Engineer: The target is EspC, an excreted virulence factor associated with type VII (ESX) secretion, and the binder is an antibody Fv.

Target: MLEEKLDTLSQMMAQHMARPFPPGFRGLNIEDEDMVMLDADAYGWATRVLKGPLSAQYRSGLAQLTLACERVLPAIDDQYAAQYYEHVHDMVVLAAEIESLREK

Starting Fv: VH: EVQLVQSGAEVKKPGESLRISCKGSGYTVTRYYISWVRQMPGKGLEWMGRIYLGDSDTNYSPSFQGHVTLSADKSISTAYLQWSSLKASDTAIYYCARGEVAAIERLRSWGQGTLVTVSS VL: DIQMTQSPSSLSASVGDRVTITCRASQSFSDYLNWYQQKPGKAPKLLIYATDILLSGVPSRFSGRLSGTDFTLTISSLQPEDFATYYCQQGFDGILTFGQGTKVEIK

In silico complex, binder last:
């Protein structure tokens, strides 16, 4: 179960890296979130989770990122960008699930 | 508005201990790291380490591990940088800088710097 | 550790000149590199984050780019207030590293 989730996260990372960043979103803020940093943090958290368990404060950062994704998604009206950030959100949710299993 | 105010300049002798401080205002302590950055006279910036003010968890640069201690008191939004035994080579300006708790770090807000002079 | 090699270490330029500073990482990581400006006697200030995004209030004459393995900071038309030392910085994977700095001096 944990190993399967890690494999899935790795595959989602590869898919994410293959997609061009949404045009016009570099430097854009939505719901007080910097959209390029939201993307960068998702990449960084997923990379760390694939390497091993997060410390407690990093789990807090991951939880904040999950909430940020939930705030911005309804406000994205570009179809490509919405799909891009839906994938970002799905990656972050899976990373959080992995970390939840590691706590127990 | 975020401000980081550092303690004043220090003149010390080799072998003495020292603790300098960085007090933040205008932000929520559980969302941020405080990093410490050394700048030796005429030299560039060197990251020393960071501390998470939420639980005092620390991360040190390999070059500074075991040479300094980072600590915090989140009740007063203050981070500390400490030496148990100063050396002349510790003469430098020390900056604190605030970064968001994020996987990819940037240092958006900086203190004014604390000059530490260590001479016999 | 990812090391950042910055070049040149110093340069002399006139007001109005185009200035380019290069920073190369010792390892591939991502396109998330930051640039800081430091004037004498002052703390550094963040100018550019994520390679090419200007912090609010930074003049548009500043730009950042990744080309191949090299990150560059460009000042398209140097102004008197731009004479300073510039540092690149990476912060991926829990360790922050700065380039050694580039001093931009008046010719």
């Amino acid at each position: 179960m944990l190993e399967e989730k890690l494999d899935t996260l790795s595959q989602m990372m590869a898919q994410h890296m293959a997609r061009p960043f949404p045009p016009g979103f570099r430097g854009l803020n939505i719901e007080d979130e910097d959209m390029v940093m939201l993307d960068a943090d998702a990449y960084g958290w997923a990379t760390r989770v694939l390497k091993g368990p997060l410390s407690a404060q990093y789990r807090s950062g991951l939880a904040q990122l999950t909430l940020a994704c939930e705030r911005v998604l309804p406000a994205i009206d570009d179809q490509y960008a919405a799909q891009y950030y839906e994938h970002v959100h799905d990656m972050v949710v899976l990373a959080a699930e992995i970390e939840s299993l590691r706590e127990k | 508005e975020v401000q980081l105010v550092q303690s004043g300049a220090e003149v010390k002798k080799p072998g003495e201990s020292l603790r300098i401080s960085c007090k933040g205002s205008g932000y929520t302590v559980t969302r941020y790291y405080i990093s410490w950055v050394r700048q030796m006279p005429g030299k560039g910036l060197e990251w020393m380490g960071r501390i998470y003010l939420g639980d005092s968890d620390t991360n040190y640069s390999p070059s500074f591990q075991g040479h300094v201690t980072l600590s915090a008191d989140k009740s007063i939004s203050t981070a500390y940088l400490q030496w148990s035994s100063l050396k002349a080579s510790d003469t430098a300006i020390y900056y604190c800088a605030r970064g968001e708790v994020a996987a990819i770090e940037r240092l958006r807000s900086w203190g004014q710097g604390t000059l530490v002079t260590v001479s016999s | 550790d990812i090391q950042m090699t910055q070049s040149p270490s110093s340069l002399s330029a006139s007001v109005g000149d185009r200035v380019t500073i290069t920073c190369r990482a010792s390892q591939s990581f991502s396109d998330y590199l930051n640039w800081y400006q430091q004037k004498p006697g002052k703390a550094p200030k963040l100018l550019i984050y994520a390679t090419d995004i200007l912090l609010s209030g930074v003049p548009s004459r500043f730009s950042g780019r990744l080309s191949g393995t090299d990150f560059t900071l460009t000042i398209s038309s140097l102004q008197p207030e731009d004479f300073a030392t510039y540092y690149c910085q990476q912060g991926f994977d829990g360790i922050l590293t700065f380039g050694q700095g580039t001093k931009v001096e008046i010719k």

What is the site like?

Analyst: It combines a helical surface, including Met37, Ala40, Asp41, Gly44, Trp45, Arg48, Gln57 and Tyr58, with loop residues Arg26, Gly27 and Asp34. Numbering is sequential along each chain; binder residues carry VH or VL, and the rest are the target's. Every structure and binding effect here is computed, not measured.

Engineer: The first step pairs VH Arg50Phe with VH Arg106His. VH Arg50 hydrogen-bonds to Tyr58 near the like-charged Arg48, and VH Arg106 lies against Met37. Characterise the effect on binding.

Analyst: Predicted binding suffers badly, and no reliable complex emerges. Losing the hydrogen bond or the methionine contact may outweigh any relief of repulsion. The starting design remains the current lead.

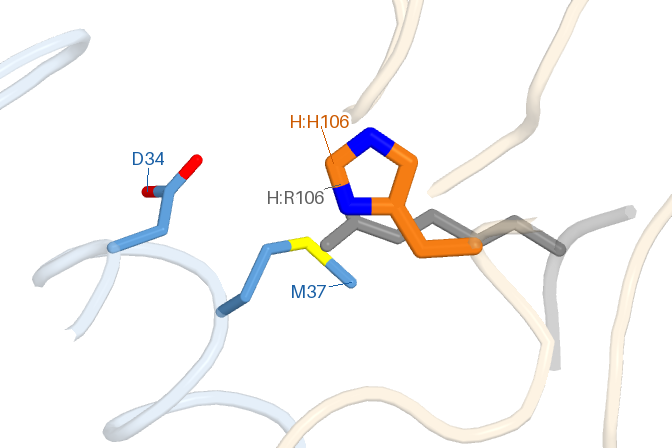
VH Arg106His near Asp34 and Met37, with the old side chain gray, the new one orange and target residues blue. In every panel, a dashed line is a polar contact in that particular model; the text follows the consensus of the predictions, so the two can differ.

Engineer: Next are VH Ala102Asn and VL Tyr49Arg. The alanine grazes Asp41 and Trp45; the tyrosine hydrogen-bonds to Asp34 and rests on it and Met37. What is the expected effect?

Analyst: They are expected to diminish binding greatly, with no dependable pose. Arginine could pair with Asp34 but may replace the ring's packing poorly.

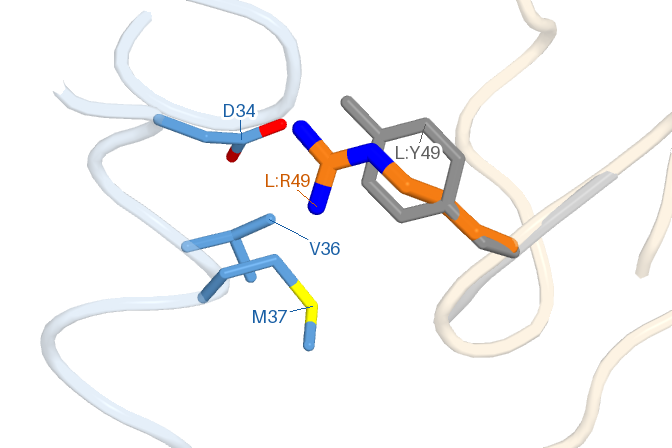
VL Tyr49Arg overlaid on the earlier pose, with Asp34, Val36 and Met37.

Engineer: Is VH Ala103Leu with VL Tyr49Arg an upgrade? VH Ala103 nestles against Asp41, Gly44 and Trp45, and its backbone hydrogen-bonds to Asp41.

Analyst: No, a large predicted downgrade, without a credible pose. Leucine may crowd the helix, but the accompanying arginine could equally be responsible.

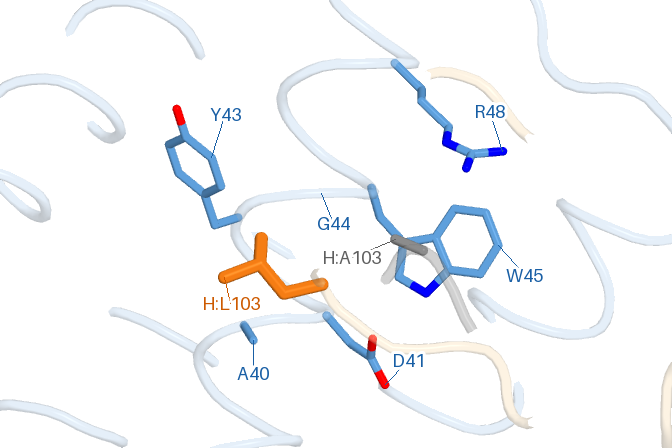
VH Ala103Leu overlaid on the earlier pose, with Asp41, Gly44 and Trp45.

Engineer: How does binding respond to VH Ala103Val at that spot, plus VH Asp55Glu, where the aspartate just brushes Gln57?

Analyst: Predicted binding is essentially unaltered, so the lead stands. The glutamate finds no lasting contact. Valine keeps the backbone bond to Asp41 and the packing on Gly44 and Trp45, suggesting room for a little extra bulk.

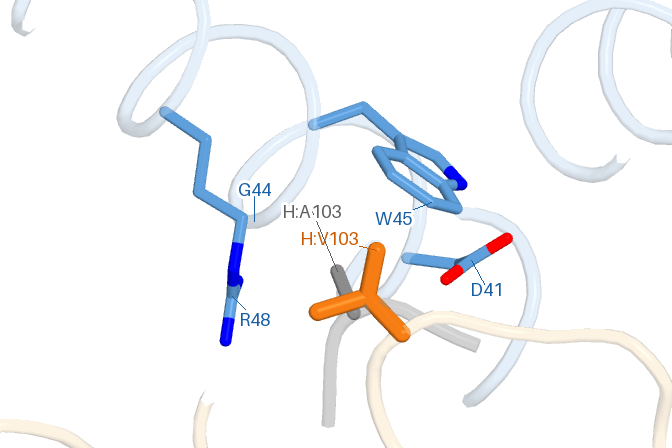
VH Ala103Val beside Asp41, Gly44 and Trp45.

Engineer: What should I expect from VH Arg31Asp and VH Ala102Ser? The arginine has no stable contact, and the alanine skims Asp41 and Trp45.

Analyst: They are expected to enhance binding, and both enter the current lead. Serine hydrogen-bonds to Asp41, while VH Asp31 stays uninvolved. VH Val101 gains packing on Tyr58, though VH Arg50 loses its bond to that residue and VH Ala103 its contact with Gly44. A small hydroxyl meeting a carboxylate is a plausible cause, but neither mutation is isolated.

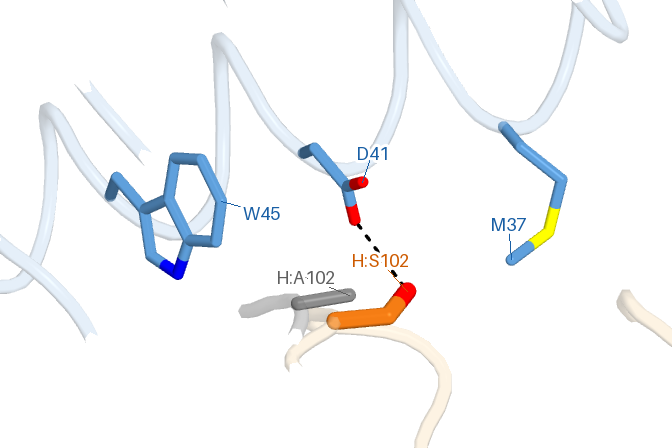
VH Ala102Ser with Met37, Asp41 and Trp45.

Engineer: Is VH Arg50Tyr with VL Asp52Glu an upgrade? VH Arg50 now only grazes Tyr58, while VL Asp52 sits against Arg26 in a salt bridge.

Analyst: No, a steep predicted downgrade, with the pose uncertain. The longer acid may misalign the bridge, or VH position 50 may take rings poorly, which would also fit the phenylalanine result.

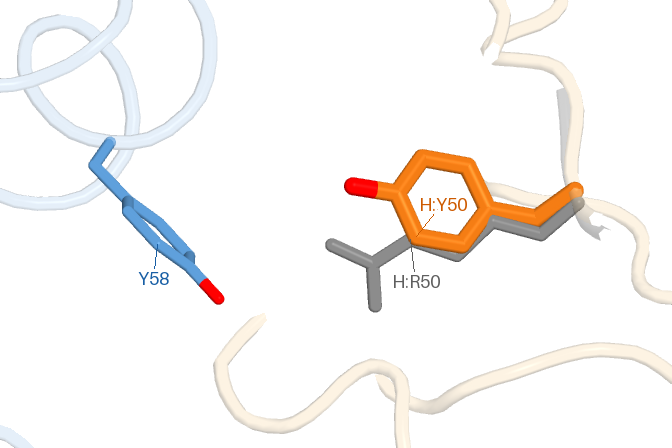
VH Arg50Tyr overlaid on the earlier pose, near Tyr58.

Engineer: Characterise VH Ile104Phe with VH Glu105Asn. The isoleucine touches Met37 and Ala40, and the glutamate has no regular partner.

Analyst: Predicted binding improves, and both are carried forward. Phenylalanine covers Ala40, Tyr43 and Gly44, and asparagine lightly touches Tyr58. VH Ala103 packs against Gly44 and Trp45, and VL Asp93 gains a salt bridge to Arg48. Alanine and glycine leave a shallow patch on the helix that probably suits a flat ring, although removing the charge may also contribute.

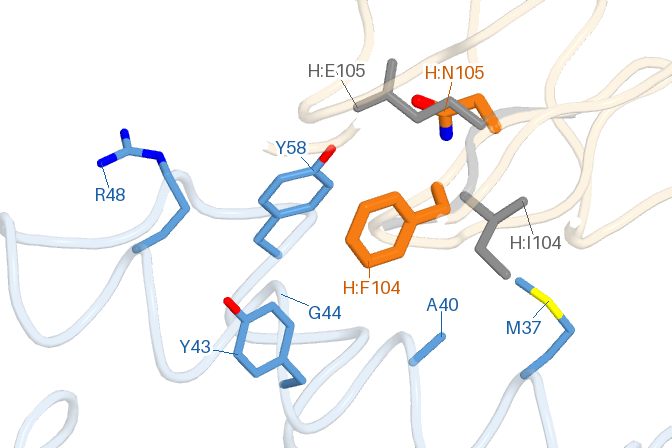
VH Ile104Phe and VH Glu105Asn with Met37, Ala40, Tyr43, Gly44 and Tyr58.

Engineer: What is the expected effect of VH Arg106Asn with VL Tyr49Arg? Both original residues lean on Met37, and the tyrosine also bonds to Asp34.

Analyst: They are expected to diminish binding sharply, leaving no trustworthy pose. Stripping two contacts from Met37 is a likely cost. VL Tyr49Arg has now fared poorly with different partners, which casts suspicion on it.

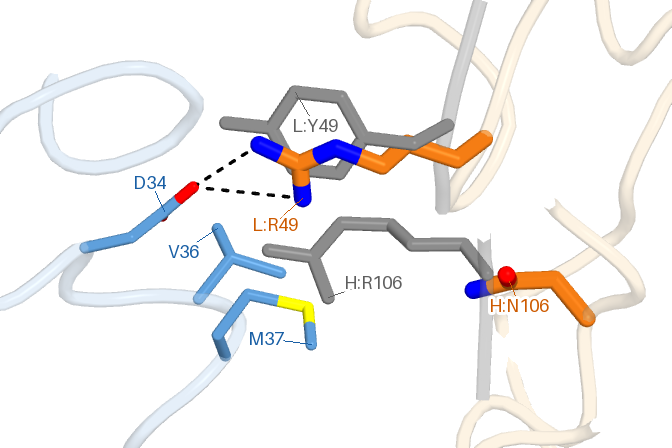
VL Tyr49Arg and VH Arg106Asn with Asp34, Val36 and Met37.

Engineer: Is VH Val101Ile with VH Ala103Gly an upgrade? The valine touches Trp45; the alanine touches Gly44 and Trp45 and keeps its backbone bond to Asp41.

Analyst: No, a major predicted downgrade, with no convincing complex. Glycine removes a packing methyl and may loosen the loop, but this step cannot separate the two mutations.

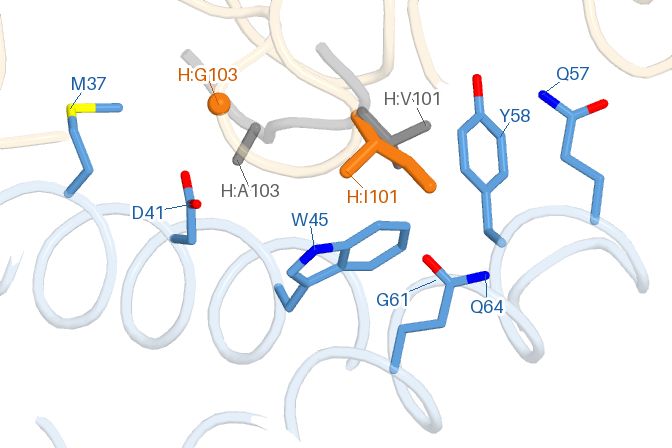
VH Val101Ile and VH Ala103Gly with Asp41, Trp45 and Tyr58.

Engineer: How does binding respond to VH Tyr33Pro and VL Asp93Thr? The tyrosine brushes Gln57, and the aspartate is salt-bridged to Arg48.

Analyst: Predicted binding suffers heavily. Proline makes no steady contact, and threonine scarcely reaches Arg48. The lost charge pair is a likely cause, and proline may also distort its loop.

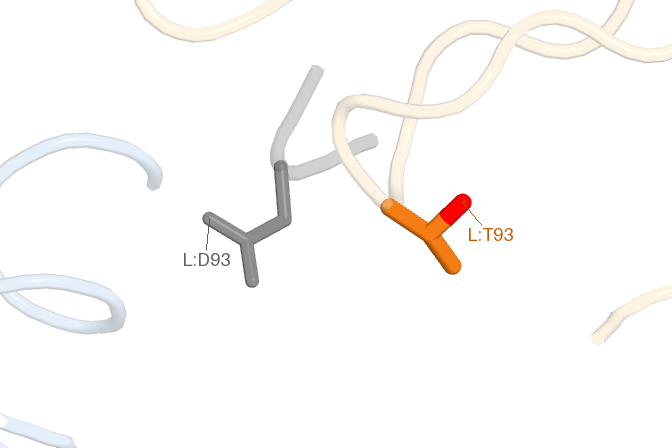
VL Asp93Thr with the old binder overlaid on the new pose, and no target residue near enough to draw.

Engineer: What should I expect from VH Val101Ile with VL Tyr32Phe? The valine rests on Trp45 and the tyrosine on Ala40.

Analyst: They are expected to enhance binding, and both join the current lead. Isoleucine spans Trp45 and Tyr58, while phenylalanine settles on Met37. Both plausibly improve hydrophobic fit, with the credit unresolved. This also points to glycine as the problem in the earlier pairing.

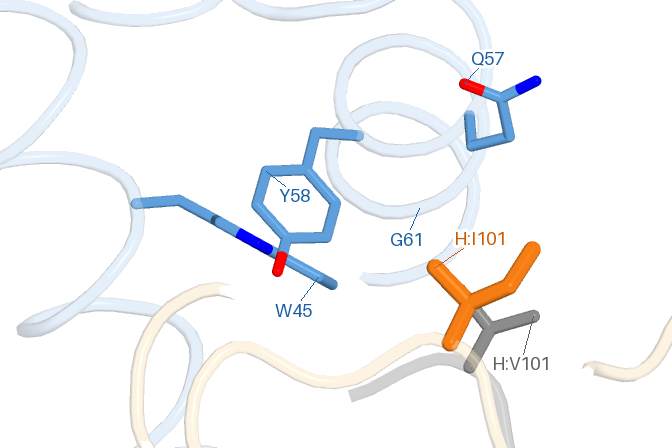
VH Val101Ile with Trp45, Gln57, Tyr58 and Gly61.

Engineer: Is VH Tyr33Phe with VH Ala103Gly an upgrade? The tyrosine now lies against Gln57, and the alanine still contacts Asp41, Gly44 and Trp45.

Analyst: No, a large predicted downgrade, and no pose can be trusted. Glycine is again the suspect, though the missing hydroxyl may matter too.

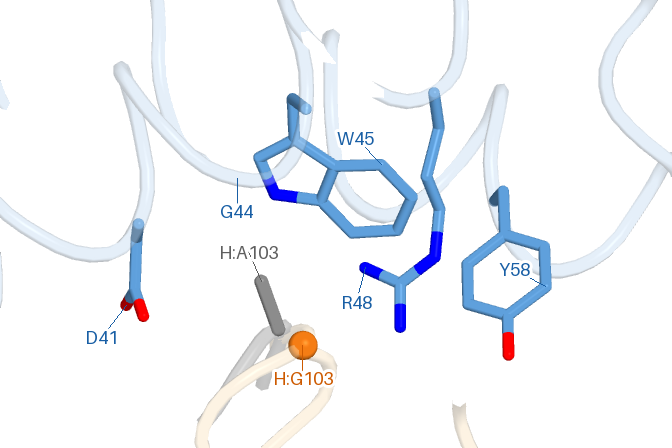
VH Ala103Gly with Asp41, Gly44 and Trp45.

Engineer: Characterise VL Asp31Arg with VL Phe92Tyr. The aspartate has no lasting contact, and the phenylalanine grazes Gly44.

Analyst: Predicted binding suffers greatly, and the Fv shifts. Arginine reaches Met17, while tyrosine has no steady partner. The backbone bonds from VH Ser102 to Tyr58 and VH Ala103 to Asp41 disappear, as does VL Phe32's contact with Met37. One peripheral contact seems poor compensation for those central ones.

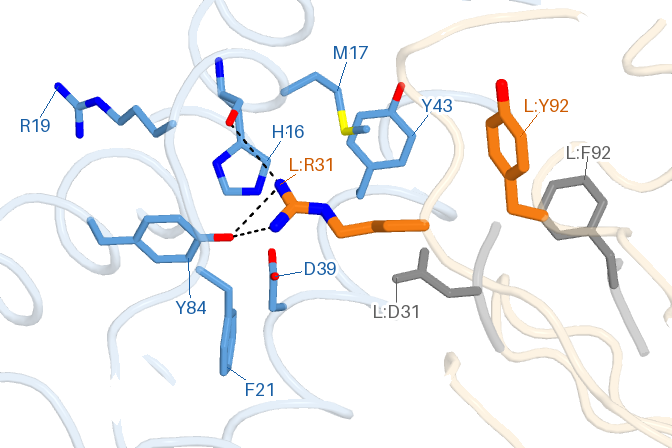
VL Asp31Arg and VL Phe92Tyr with Met17, Arg19, Asp39 and Tyr43.

Engineer: What is the expected effect of VL Asp31Arg with VH Ala103Gly instead? That replaces the same unengaged aspartate and the alanine held against Asp41, Gly44 and Trp45.

Analyst: They are expected to diminish binding severely, again with a shifted pose. Arginine forms a salt bridge with Asp39 and hydrogen bonds to Tyr84 and the Arg19 backbone, while glycine bonds backbone to backbone with Ala40. VH Asp57 gains a bridge to Arg48, and VH Phe104 reaches Val36 and Met37. However, VH Asp55 and VH Asp57 leave Gln57, and VH Ser102 loses Tyr58. The new contacts apparently cannot repay the displacement.

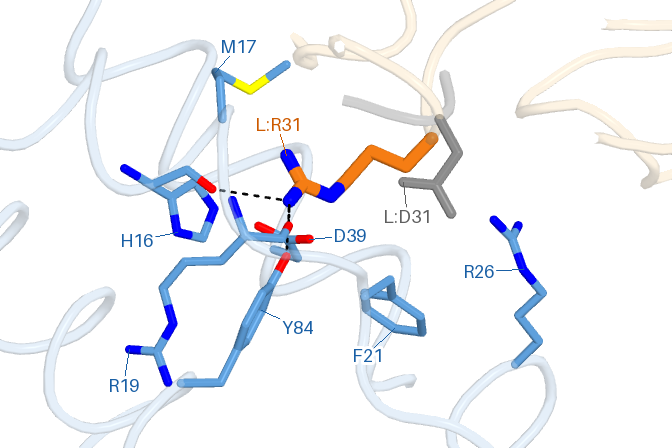
VL Asp31Arg with the old binder overlaid on the new pose, near Arg19, Asp39 and Tyr84.

Engineer: Is VH Phe104Val with VL Thr51Val an upgrade? The phenylalanine covers Ala40 and Gly44, and the threonine skims Arg26.

Analyst: No, a substantial predicted downgrade. VL Val51 still only skims Arg26, and VH Val104 touches Met37 and Ala40, as isoleucine did. The pose moves, costing VH Ser102 its bond to Tyr58, VH Ala103 its packing on Trp45 and VL Phe32 its packing on Met37. The larger ring may help seat the whole loop.

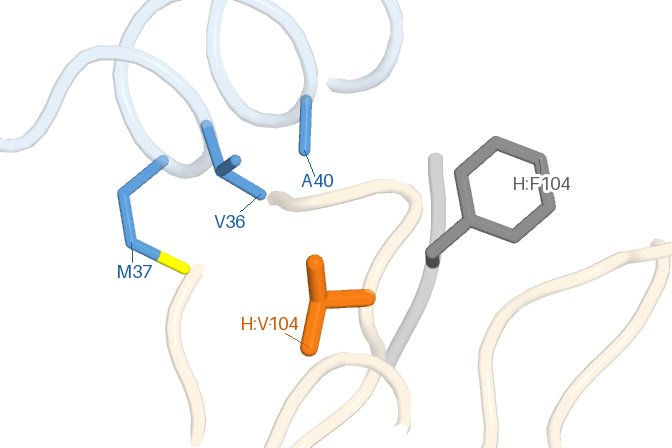
VH Phe104Val with the old binder overlaid on the new pose, near Val36, Met37 and Ala40.

Engineer: How does binding respond to VH Asp57Glu and VL Phe32Asp? The originals rest on Gln57 and Met37, respectively.

Analyst: Predicted binding suffers badly, with no reliable pose. A carboxylate against hydrophobic Met37 seems the likelier problem, though the longer glutamate is not cleared.

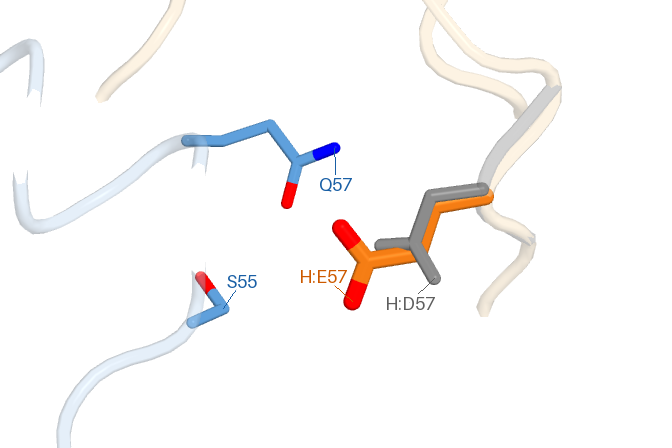
VH Asp57Glu overlaid on the earlier pose, with Ser55 and Gln57.

Engineer: What should I expect from VH Tyr52Asp and VH Glu100Asp? The tyrosine lies against Gln57, and the glutamate has no stable target contact.

Analyst: They are expected to diminish binding greatly, and the complex is uncertain. Aspartate probably cannot replace the ring's broad surface. The contacts don't explain any effect at VH position 100.

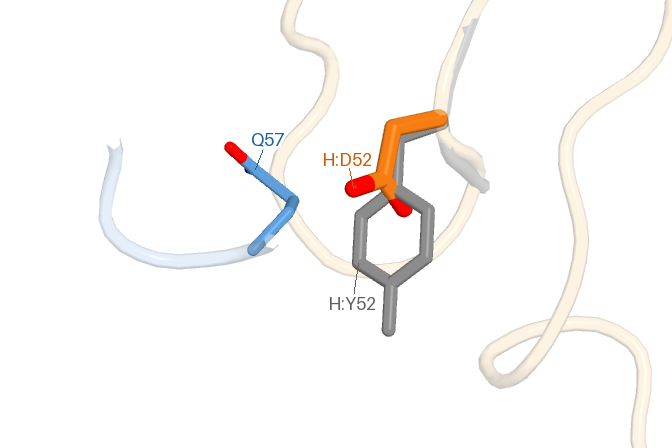
VH Tyr52Asp overlaid on the earlier pose, beside Gln57.

Engineer: Is VH Ser102Ile with VL Ile53Trp an upgrade? The serine hydrogen-bonds to Asp41 and, through its backbone, to Tyr58. The isoleucine fits against Arg26, Gly27 and Val36.

Analyst: No, a large predicted downgrade, without a dependable pose. The first mutation removes Asp41's hydroxyl partner, and either bulkier residue may crowd the interface.

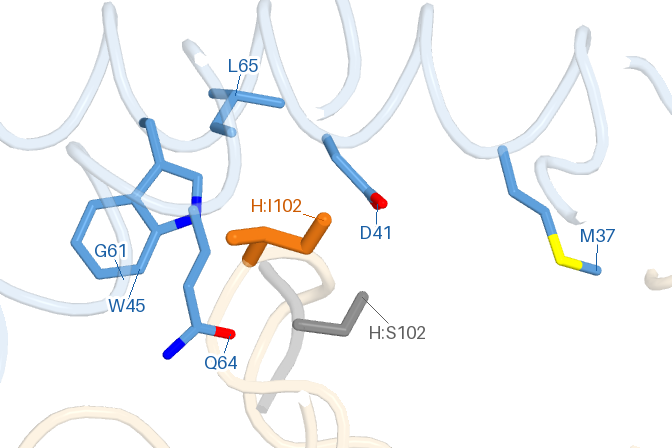
VH Ser102Ile with Met37, Asp41, Trp45 and Gly61.

Engineer: Which design comes out best overall?

Analyst: The current lead, carrying VH Arg31Asp, VH Val101Ile, VH Ala102Ser, VH Ile104Phe, VH Glu105Asn and VL Tyr32Phe. It is predicted to be far better than the start, with a confidently modelled interface.

Final Fv: VH: EVQLVQSGAEVKKPGESLRISCKGSGYTVTDYYISWVRQMPGKGLEWMGRIYLGDSDTNYSPSFQGHVTLSADKSISTAYLQWSSLKASDTAIYYCARGEISAFNRLRSWGQGTLVTVSS VL: DIQMTQSPSSLSASVGDRVTITCRASQSFSDFLNWYQQKPGKAPKLLIYATDILLSGVPSRFSGRLSGTDFTLTISSLQPEDFATYYCQQGFDGILTFGQGTKVEIK

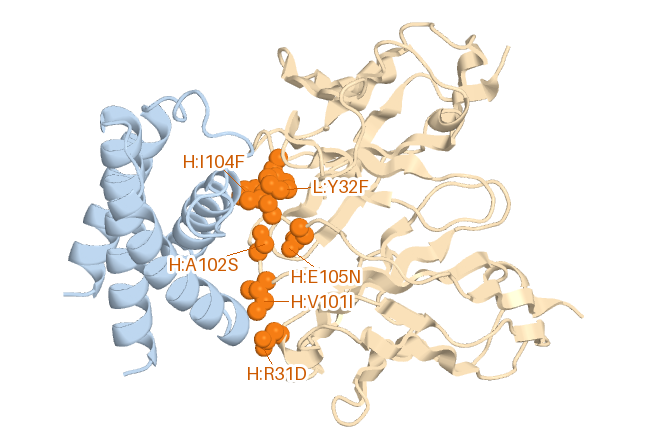
The final complex, with the target pale blue, the binder pale orange and side chains that differ from the start as orange spheres.

Engineer: What does this target want from a binder?

Analyst: The predictions favor a closely fitted VH CDR3: isoleucine at 101 against Trp45 and Tyr58, serine at 102 bonding to Asp41, alanine at 103 with its backbone on Asp41 (valine appears tolerated), and phenylalanine at 104 over Ala40 and Gly44.

Around it, they favor VL Phe32, VL Tyr49 and VH Arg106 on Met37, with the tyrosine also bonding to Asp34. The acids VL Asp52 and VL Asp93 meet Arg26 and Arg48, and VL Ile53 fits beside Gly27 and Val36. VH Tyr33, VH Tyr52, VH Asp55 and VH Asp57 surround Gln57.

Because the mutations come in pairs, individual blame is inferred. Still, the predictions argue against glycine at VH 103, arginine at VL 31 or VL 49, rings at VH 50, an acid against Met37, and peripheral contacts gained by displacing VH CDR3.